Engineer: The target is an ArnR1-like winged helix-turn-helix domain-containing protein, with this sequence: MKELDDLIEAEEIVLFMACQVLNYSLTARVPKKRITNKIRDMRPKYLRNAFKSLVSNGFLILHPSGRNPTYQLTRKGMKAGTILYNRKFGL

The starting minibinder is: SEESRRHARESIQALIPAFARDDADEAARIADRIEADTVIDPETKQTFLNMARNVVPDVRREEREQ

A model of the two together, with the target as the first chain:
Amino acid sequence: MKELDDLIEAEEIVLFMACQVLNYSLTARVPKKRITNKIRDMRPKYLRNAFKSLVSNGFLILHPSGRNPTYQLTRKGMKAGTILYNRKFGL
Amino acid sequence: SEESRRHARESIQALIPAFARDDADEAARIADRIEADTVIDPETKQTFLNMARNVVPDVRREEREQ
């Protein structure tokens, strides 16, 4: 199972943006589009694979719901996102 | 502002070691300090408080489920 330092750039970008959209909450859930709308210039295949990887490695929870699946942070995802925040803004 | 950014940086740099140790008491002390801070941008402040609260262990839930 991947840890934060095993993530590729696409996975880090998706996780960081999920944290921003969810405001680091462990109870909020949002549709995928809420997150992807904040991500520019990433190929759709990389986006799909990043979400799949983040779910399978325990950073996100997917809540299936017919036409409107939603995503939620795990504690692992929140902690990793905090480190990513510090790397991006802690210069 | 520069001061707001400095307070924000100090806050998250304090939280990260507490998270690494899963030290809920330290995270709570840091959250109290952040909540009392009048310099950090309110939205950023709420973000950090959400982060800190998510480190708290499930001890309280276990007591309620007796």

How does it sit?

Analyst: Every structure and binding outcome here is a computed prediction, not a measurement. In binder helix 1, I12, I16 and F19 lie along the target helix bearing T82, I83, Y85 and N86, while R9 reaches target G90. Binder D22, in a loop, forms salt bridges with target R75 and K79. Binder helix 3 sets T47, F48, M51, N54 and V55 against that same helix and the target loop from N23 to L26.

Engineer: Does the binder's N54T variant show enhanced affinity over the start?

Analyst: Yes, predicted affinity is enhanced, and it becomes the incumbent, the design to build on. Threonine keeps asparagine's hydrogen bond to the target Y24 backbone, its backbone bond to target R75 and its contact with target L26. It adds target M78, plausibly through its methyl group, though binder I12 loses target Y85.

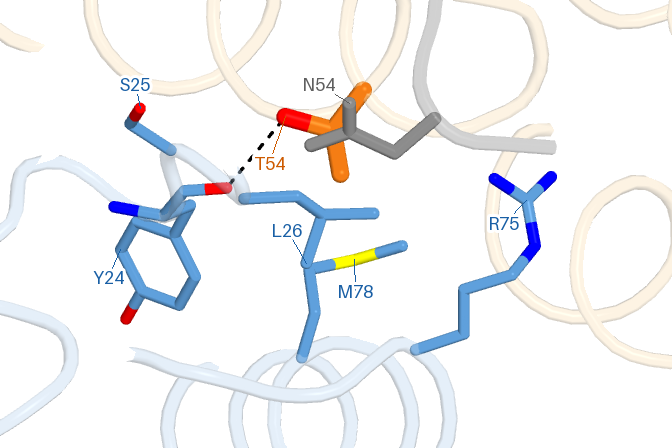
N54T is shown with the old side chain gray, the new one orange, and target Y24, S25, L26, R75 and M78 blue. These views use one predicted model apiece and draw its polar contacts as dashes; the discussion ignores those that don't recur across predictions.

Engineer: After N50D, does the binder hold on more or less avidly?

Analyst: Far less avidly, the prediction suggests. N50 in helix 3 rests against target N23, and with aspartate no reliable placement emerges. The shape hardly changes, so the added charge or lost amide donor may be responsible.

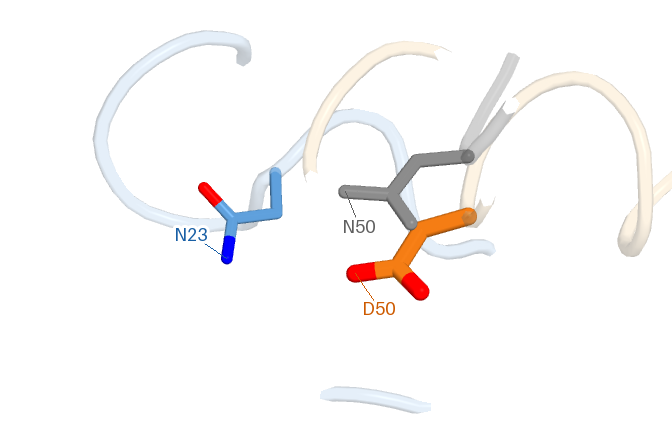
N50D is shown with target N23.

Engineer: What is the expected binding outcome of Q13R?

Analyst: Probably diminished binding. Q13 in helix 1 only grazes target N86, and the arginine variant's docking is uncertain. So slight a contact leaves the loss unexplained.

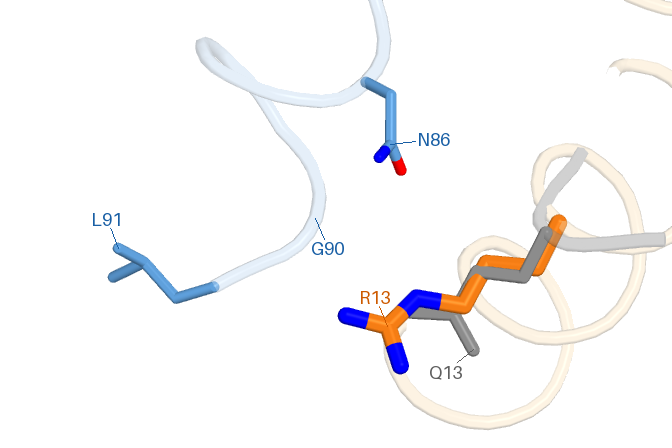
Q13R is shown with target N86, G90 and L91.

Engineer: Is M51S with T54F a neutral change?

Analyst: No, it's predicted to be very detrimental, with no dependable fit. M51 nestles among target Y24, T82 and Y85, while T54 bonds to the target Y24 backbone. Serine could leave a hollow and phenylalanine lacks a side-chain donor, but their effects can't be separated.

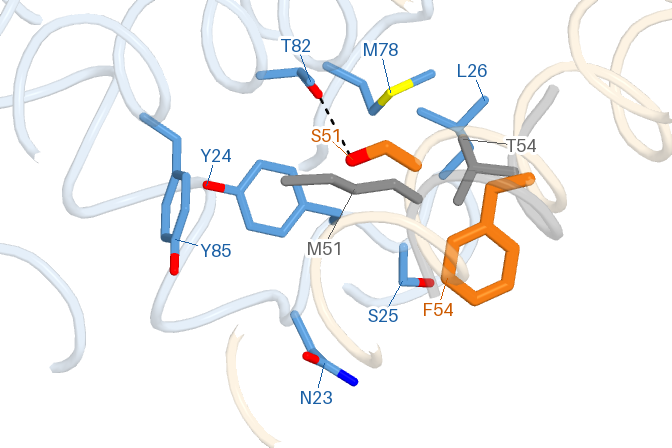
M51S and T54F are shown with target residues including Y24, M78, T82 and Y85.

Engineer: Does I12L enhance affinity over the incumbent?

Analyst: No, predicted affinity is diminished. I12 touches target N86; leucine adds target Y85 and L91, but binder F19 loses target M78. The differently branched side chain may shift helix 1, gaining contact in one place at another's expense.

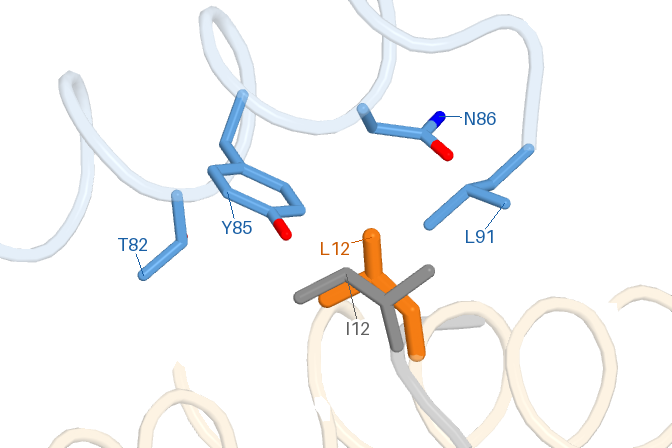
I12L is shown with target T82, Y85, N86 and L91.

Engineer: After N50D and D58E together, is binding more or less avid?

Analyst: Far less avid, as modelled, and the placement is doubtful. N50 meets target N23, whereas D58, farther along helix 3, has no consistent partner. N50D alone has a similar effect, so it could account for this.

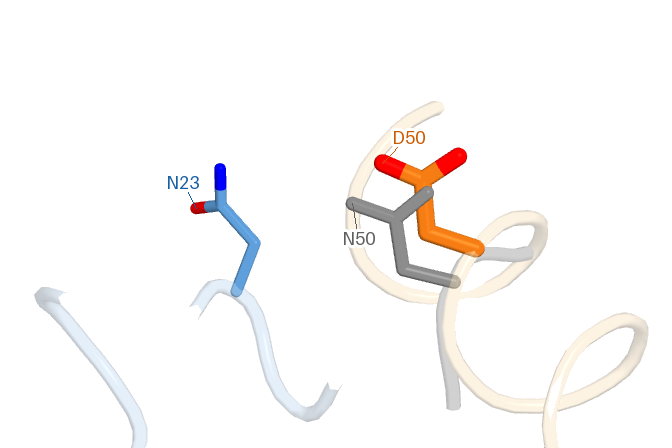
N50D is shown with target N23, the variant laid onto the earlier design's pose.

Engineer: What is expected from I16V with T54M?

Analyst: Probably much diminished binding, with no clear docking predicted. Valine shortens the side chain lying against target I83 and N86, and methionine removes the hydroxyl available to the target Y24 backbone. Either could matter.

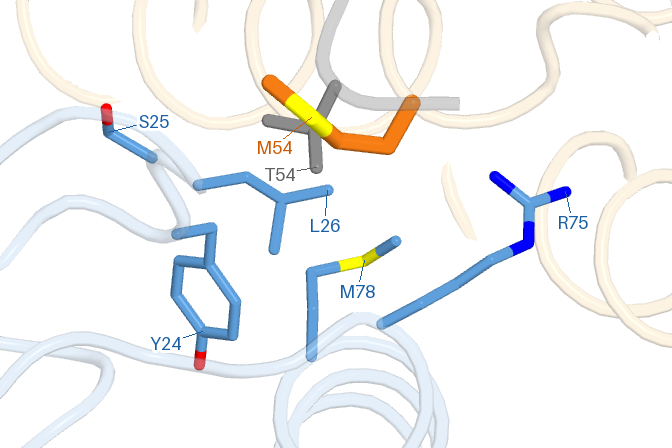
T54M is shown with target Y24, S25, L26, R75 and M78.

Engineer: Is I16M with N50Y neutral for binding?

Analyst: No, it's computed to be strongly detrimental, leaving the arrangement unresolved. A flexible chain replaces the branched one on target I83 and N86, and a large ring replaces the amide by target N23. Both might fit poorly, but neither is isolated.

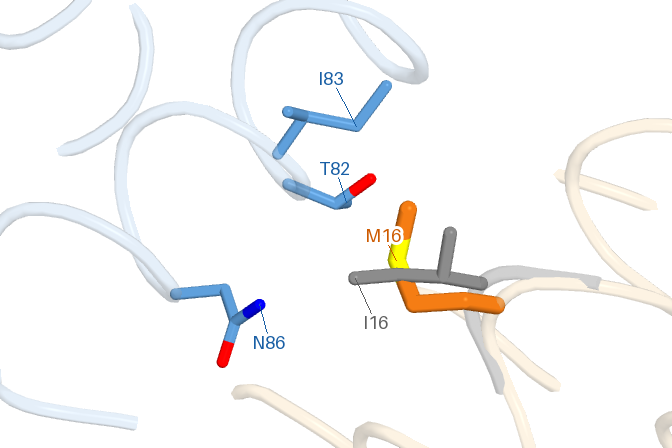
I16M is shown with target T82, I83 and N86, the variant laid onto the earlier design's pose.

Engineer: Does D58E alone show enhanced affinity?

Analyst: No, predicted affinity is comparable, so N54T remains the incumbent. Where aspartate has no lasting contact, the longer glutamate just brushes target R75, while binder F19 loses target M78. This supports N50D as the harmful half of the earlier pair.

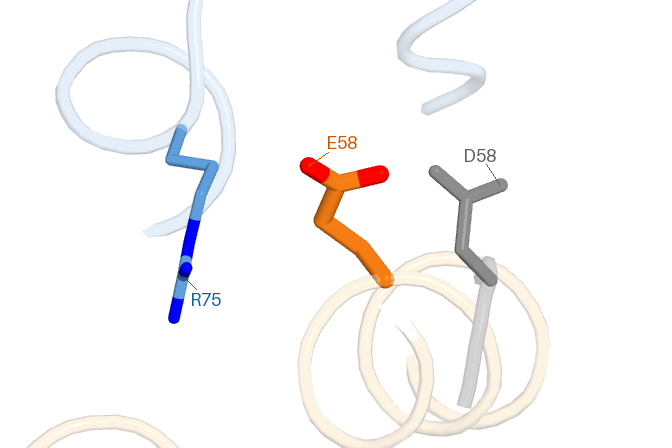
D58E is shown with target R75, the old binder laid onto the new pose.

Engineer: After T44S and F48I, does it bind more or less avidly?

Analyst: Less avidly, it seems from the prediction, with an uncertain fit. Both helix 3 positions face target Y85, F48 closely and T44 marginally. Losing contact between aromatic rings may hurt, though serine could contribute too.

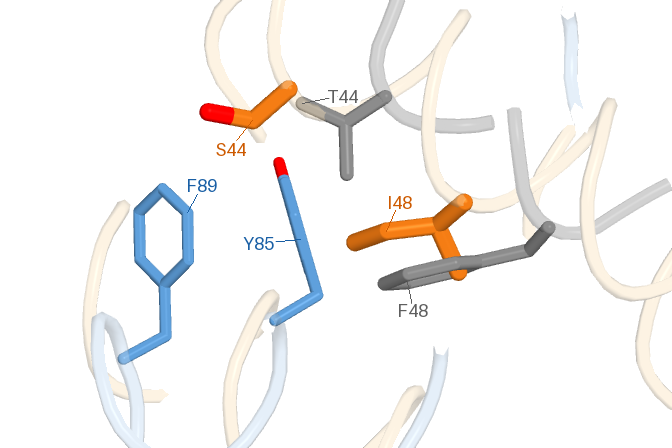
T44S and F48I are shown with target Y85 and F89.

Engineer: What is the expected outcome of R9Y?

Analyst: Binding is predicted to weaken. In the incumbent, R9 leans on the target's terminal L91; the tyrosine variant can't be placed reliably. A flexible, positive side chain may suit that chain end better than a rigid ring.

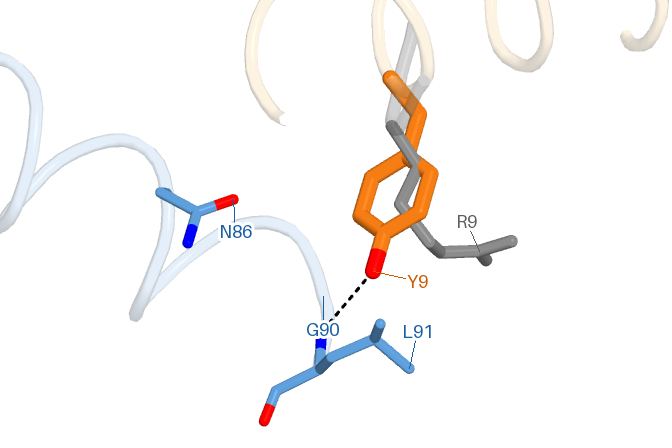
R9Y is shown with target N86, G90 and L91.

Engineer: Is I12V with F19V a neutral change?

Analyst: No, it's modelled as detrimental, without a settled position. I12 contacts target N86, while F19 covers target M78 and T82 and bonds through its backbone to target K79. Shrinking both probably leaves helix 1 too little nonpolar surface.

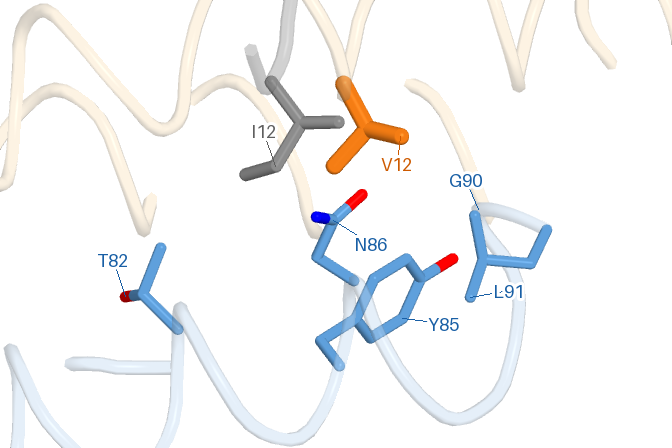
I12V is shown with target T82, Y85, N86, G90 and L91.

Engineer: Does the variant with R5G and F48Y show enhanced affinity?

Analyst: No, predicted affinity is greatly diminished, and the docking is unclear. R5 has no regular target partner, but glycine could loosen helix 1. Tyrosine adds a hydroxyl that may be awkward where F48 meets target Y85. Either mutation could be responsible.

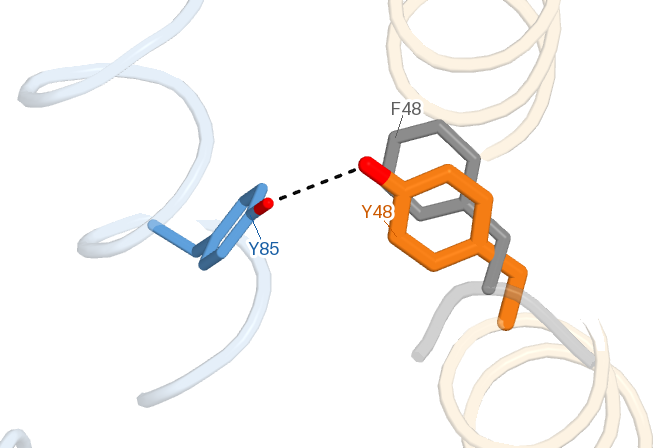
F48Y is shown with target Y85.

Engineer: After T54N and V55F, does it bind more or less avidly?

Analyst: Far more avidly, by prediction, and this becomes the incumbent. V55 only skims target R75 and M78, whereas phenylalanine lies against both. The restored N54 keeps the bond to the target Y24 backbone and contacts target Y24 and S25 rather than L26 and M78. Binder I12 gains target T82, and binder D58 gains target L26 and a backbone hydrogen bond to target R75.

Since position 54 reverts, V55F is the only difference from the start and earns the large predicted gain over it. The ring probably suits methionine's sulfur and arginine's long, flat-tipped side chain.

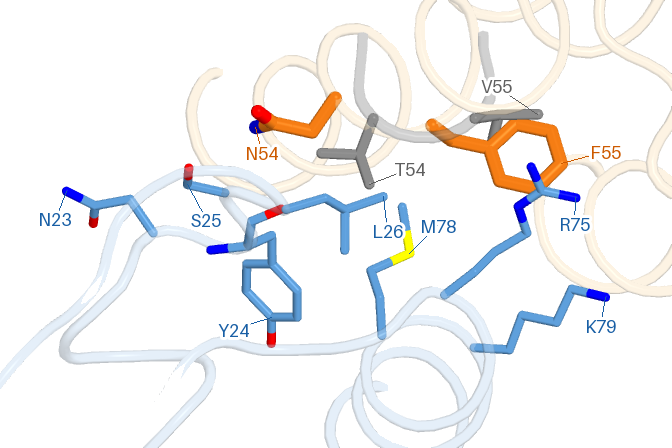
T54N and V55F are shown with target residues including Y24, S25, L26, R75 and M78.

Engineer: What is the expected binding outcome of F19Q on this incumbent?

Analyst: Probably diminished binding in the prediction. Glutamine keeps contact with target T82 and adds a hydrogen bond there, but loses target M78 and the backbone bond to target K79. Binder N54 and F55 gain contacts, while binder I16 loses target T82, and binder D58 loses target L26 and its backbone bond to target R75. New polar bonds apparently don't repay the loss of the ring.

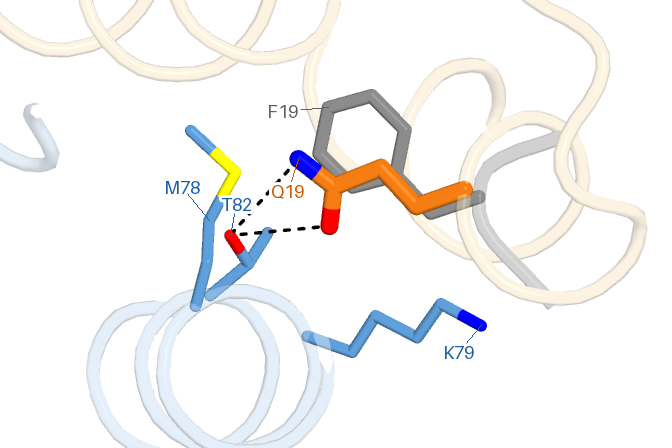
F19Q is shown with target M78, K79 and T82.

Engineer: Is N50Y with N54Q neutral?

Analyst: No, it's predicted to be highly detrimental, with no trustworthy placement. N50 lightly touches target N23 and Y24, and N54 bonds to that loop's backbone. A ring might crowd the loop, or a longer amide overshoot its partner.

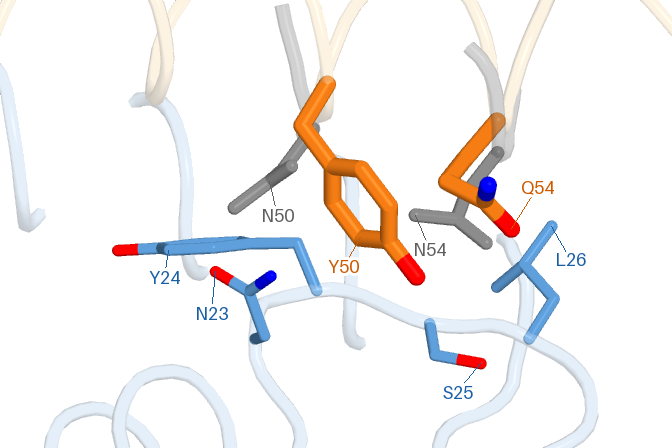
N50Y and N54Q are shown with target N23, Y24, S25 and L26.

Engineer: Does F19W show enhanced affinity over the incumbent?

Analyst: No, computed affinity falls sharply. Phenylalanine fits against target M78 and T82, while the tryptophan variant finds no convincing position. Taken with F19Q, this suggests a site for a nonpolar ring of limited size.

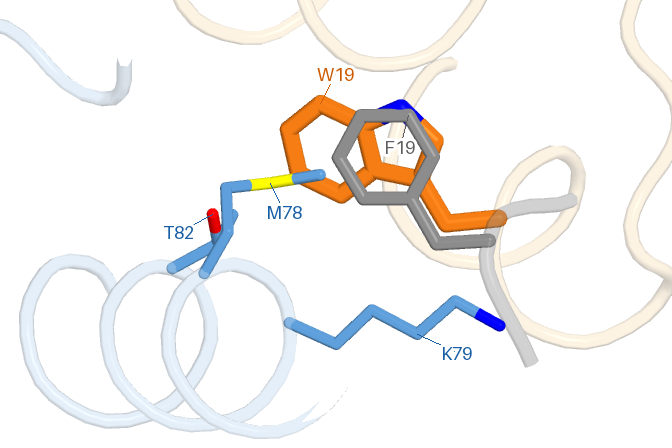
F19W is shown with target M78, K79 and T82.

Engineer: Which design comes out best overall?

Analyst: The starting design with V55F alone, which has a confidently modelled interface and far better predicted binding than the start. Its sequence is: SEESRRHARESIQALIPAFARDDADEAARIADRIEADTVIDPETKQTFLNMARNFVPDVRREEREQ

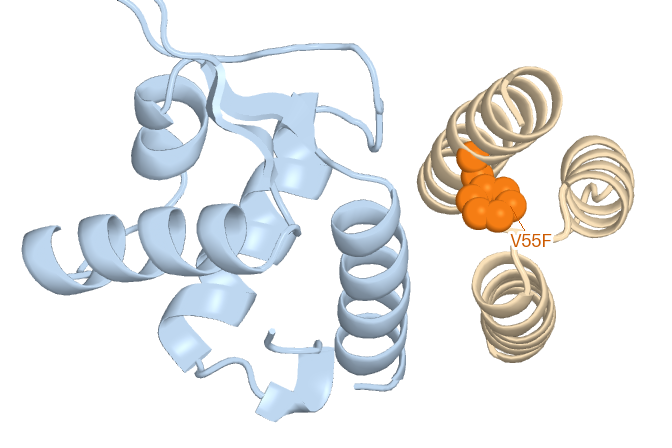
The whole final complex is shown with the target pale blue, the binder pale orange and the V55F side chain as orange spheres.

Engineer: So what does this target want from a binder?

Analyst: The predictions favor closely fitted nonpolar side chains along the target helix. Binder F55 against target R75 and M78 is the clearest gain, and binder F19 over target M78 and T82 beats both glutamine and tryptophan. Binder I12 and I16 cover target T82 and N86, while binder F48 and M51 meet target Y85.

At the target loop, they favor small, neutral, polar residues: binder N50, and asparagine or threonine at 54 to bond with the target Y24 backbone. Acidic residues complement the positive patch, with binder D22 pairing with target R75 and K79, and binder D58 and E62 with target R75.

They disfavor aspartate at binder position 50, leucine at 12, arginine at 13 and tyrosine at 9. Larger residues at 54 and replacements at 16, 48 or 51 also look risky, though that evidence comes only from paired mutations.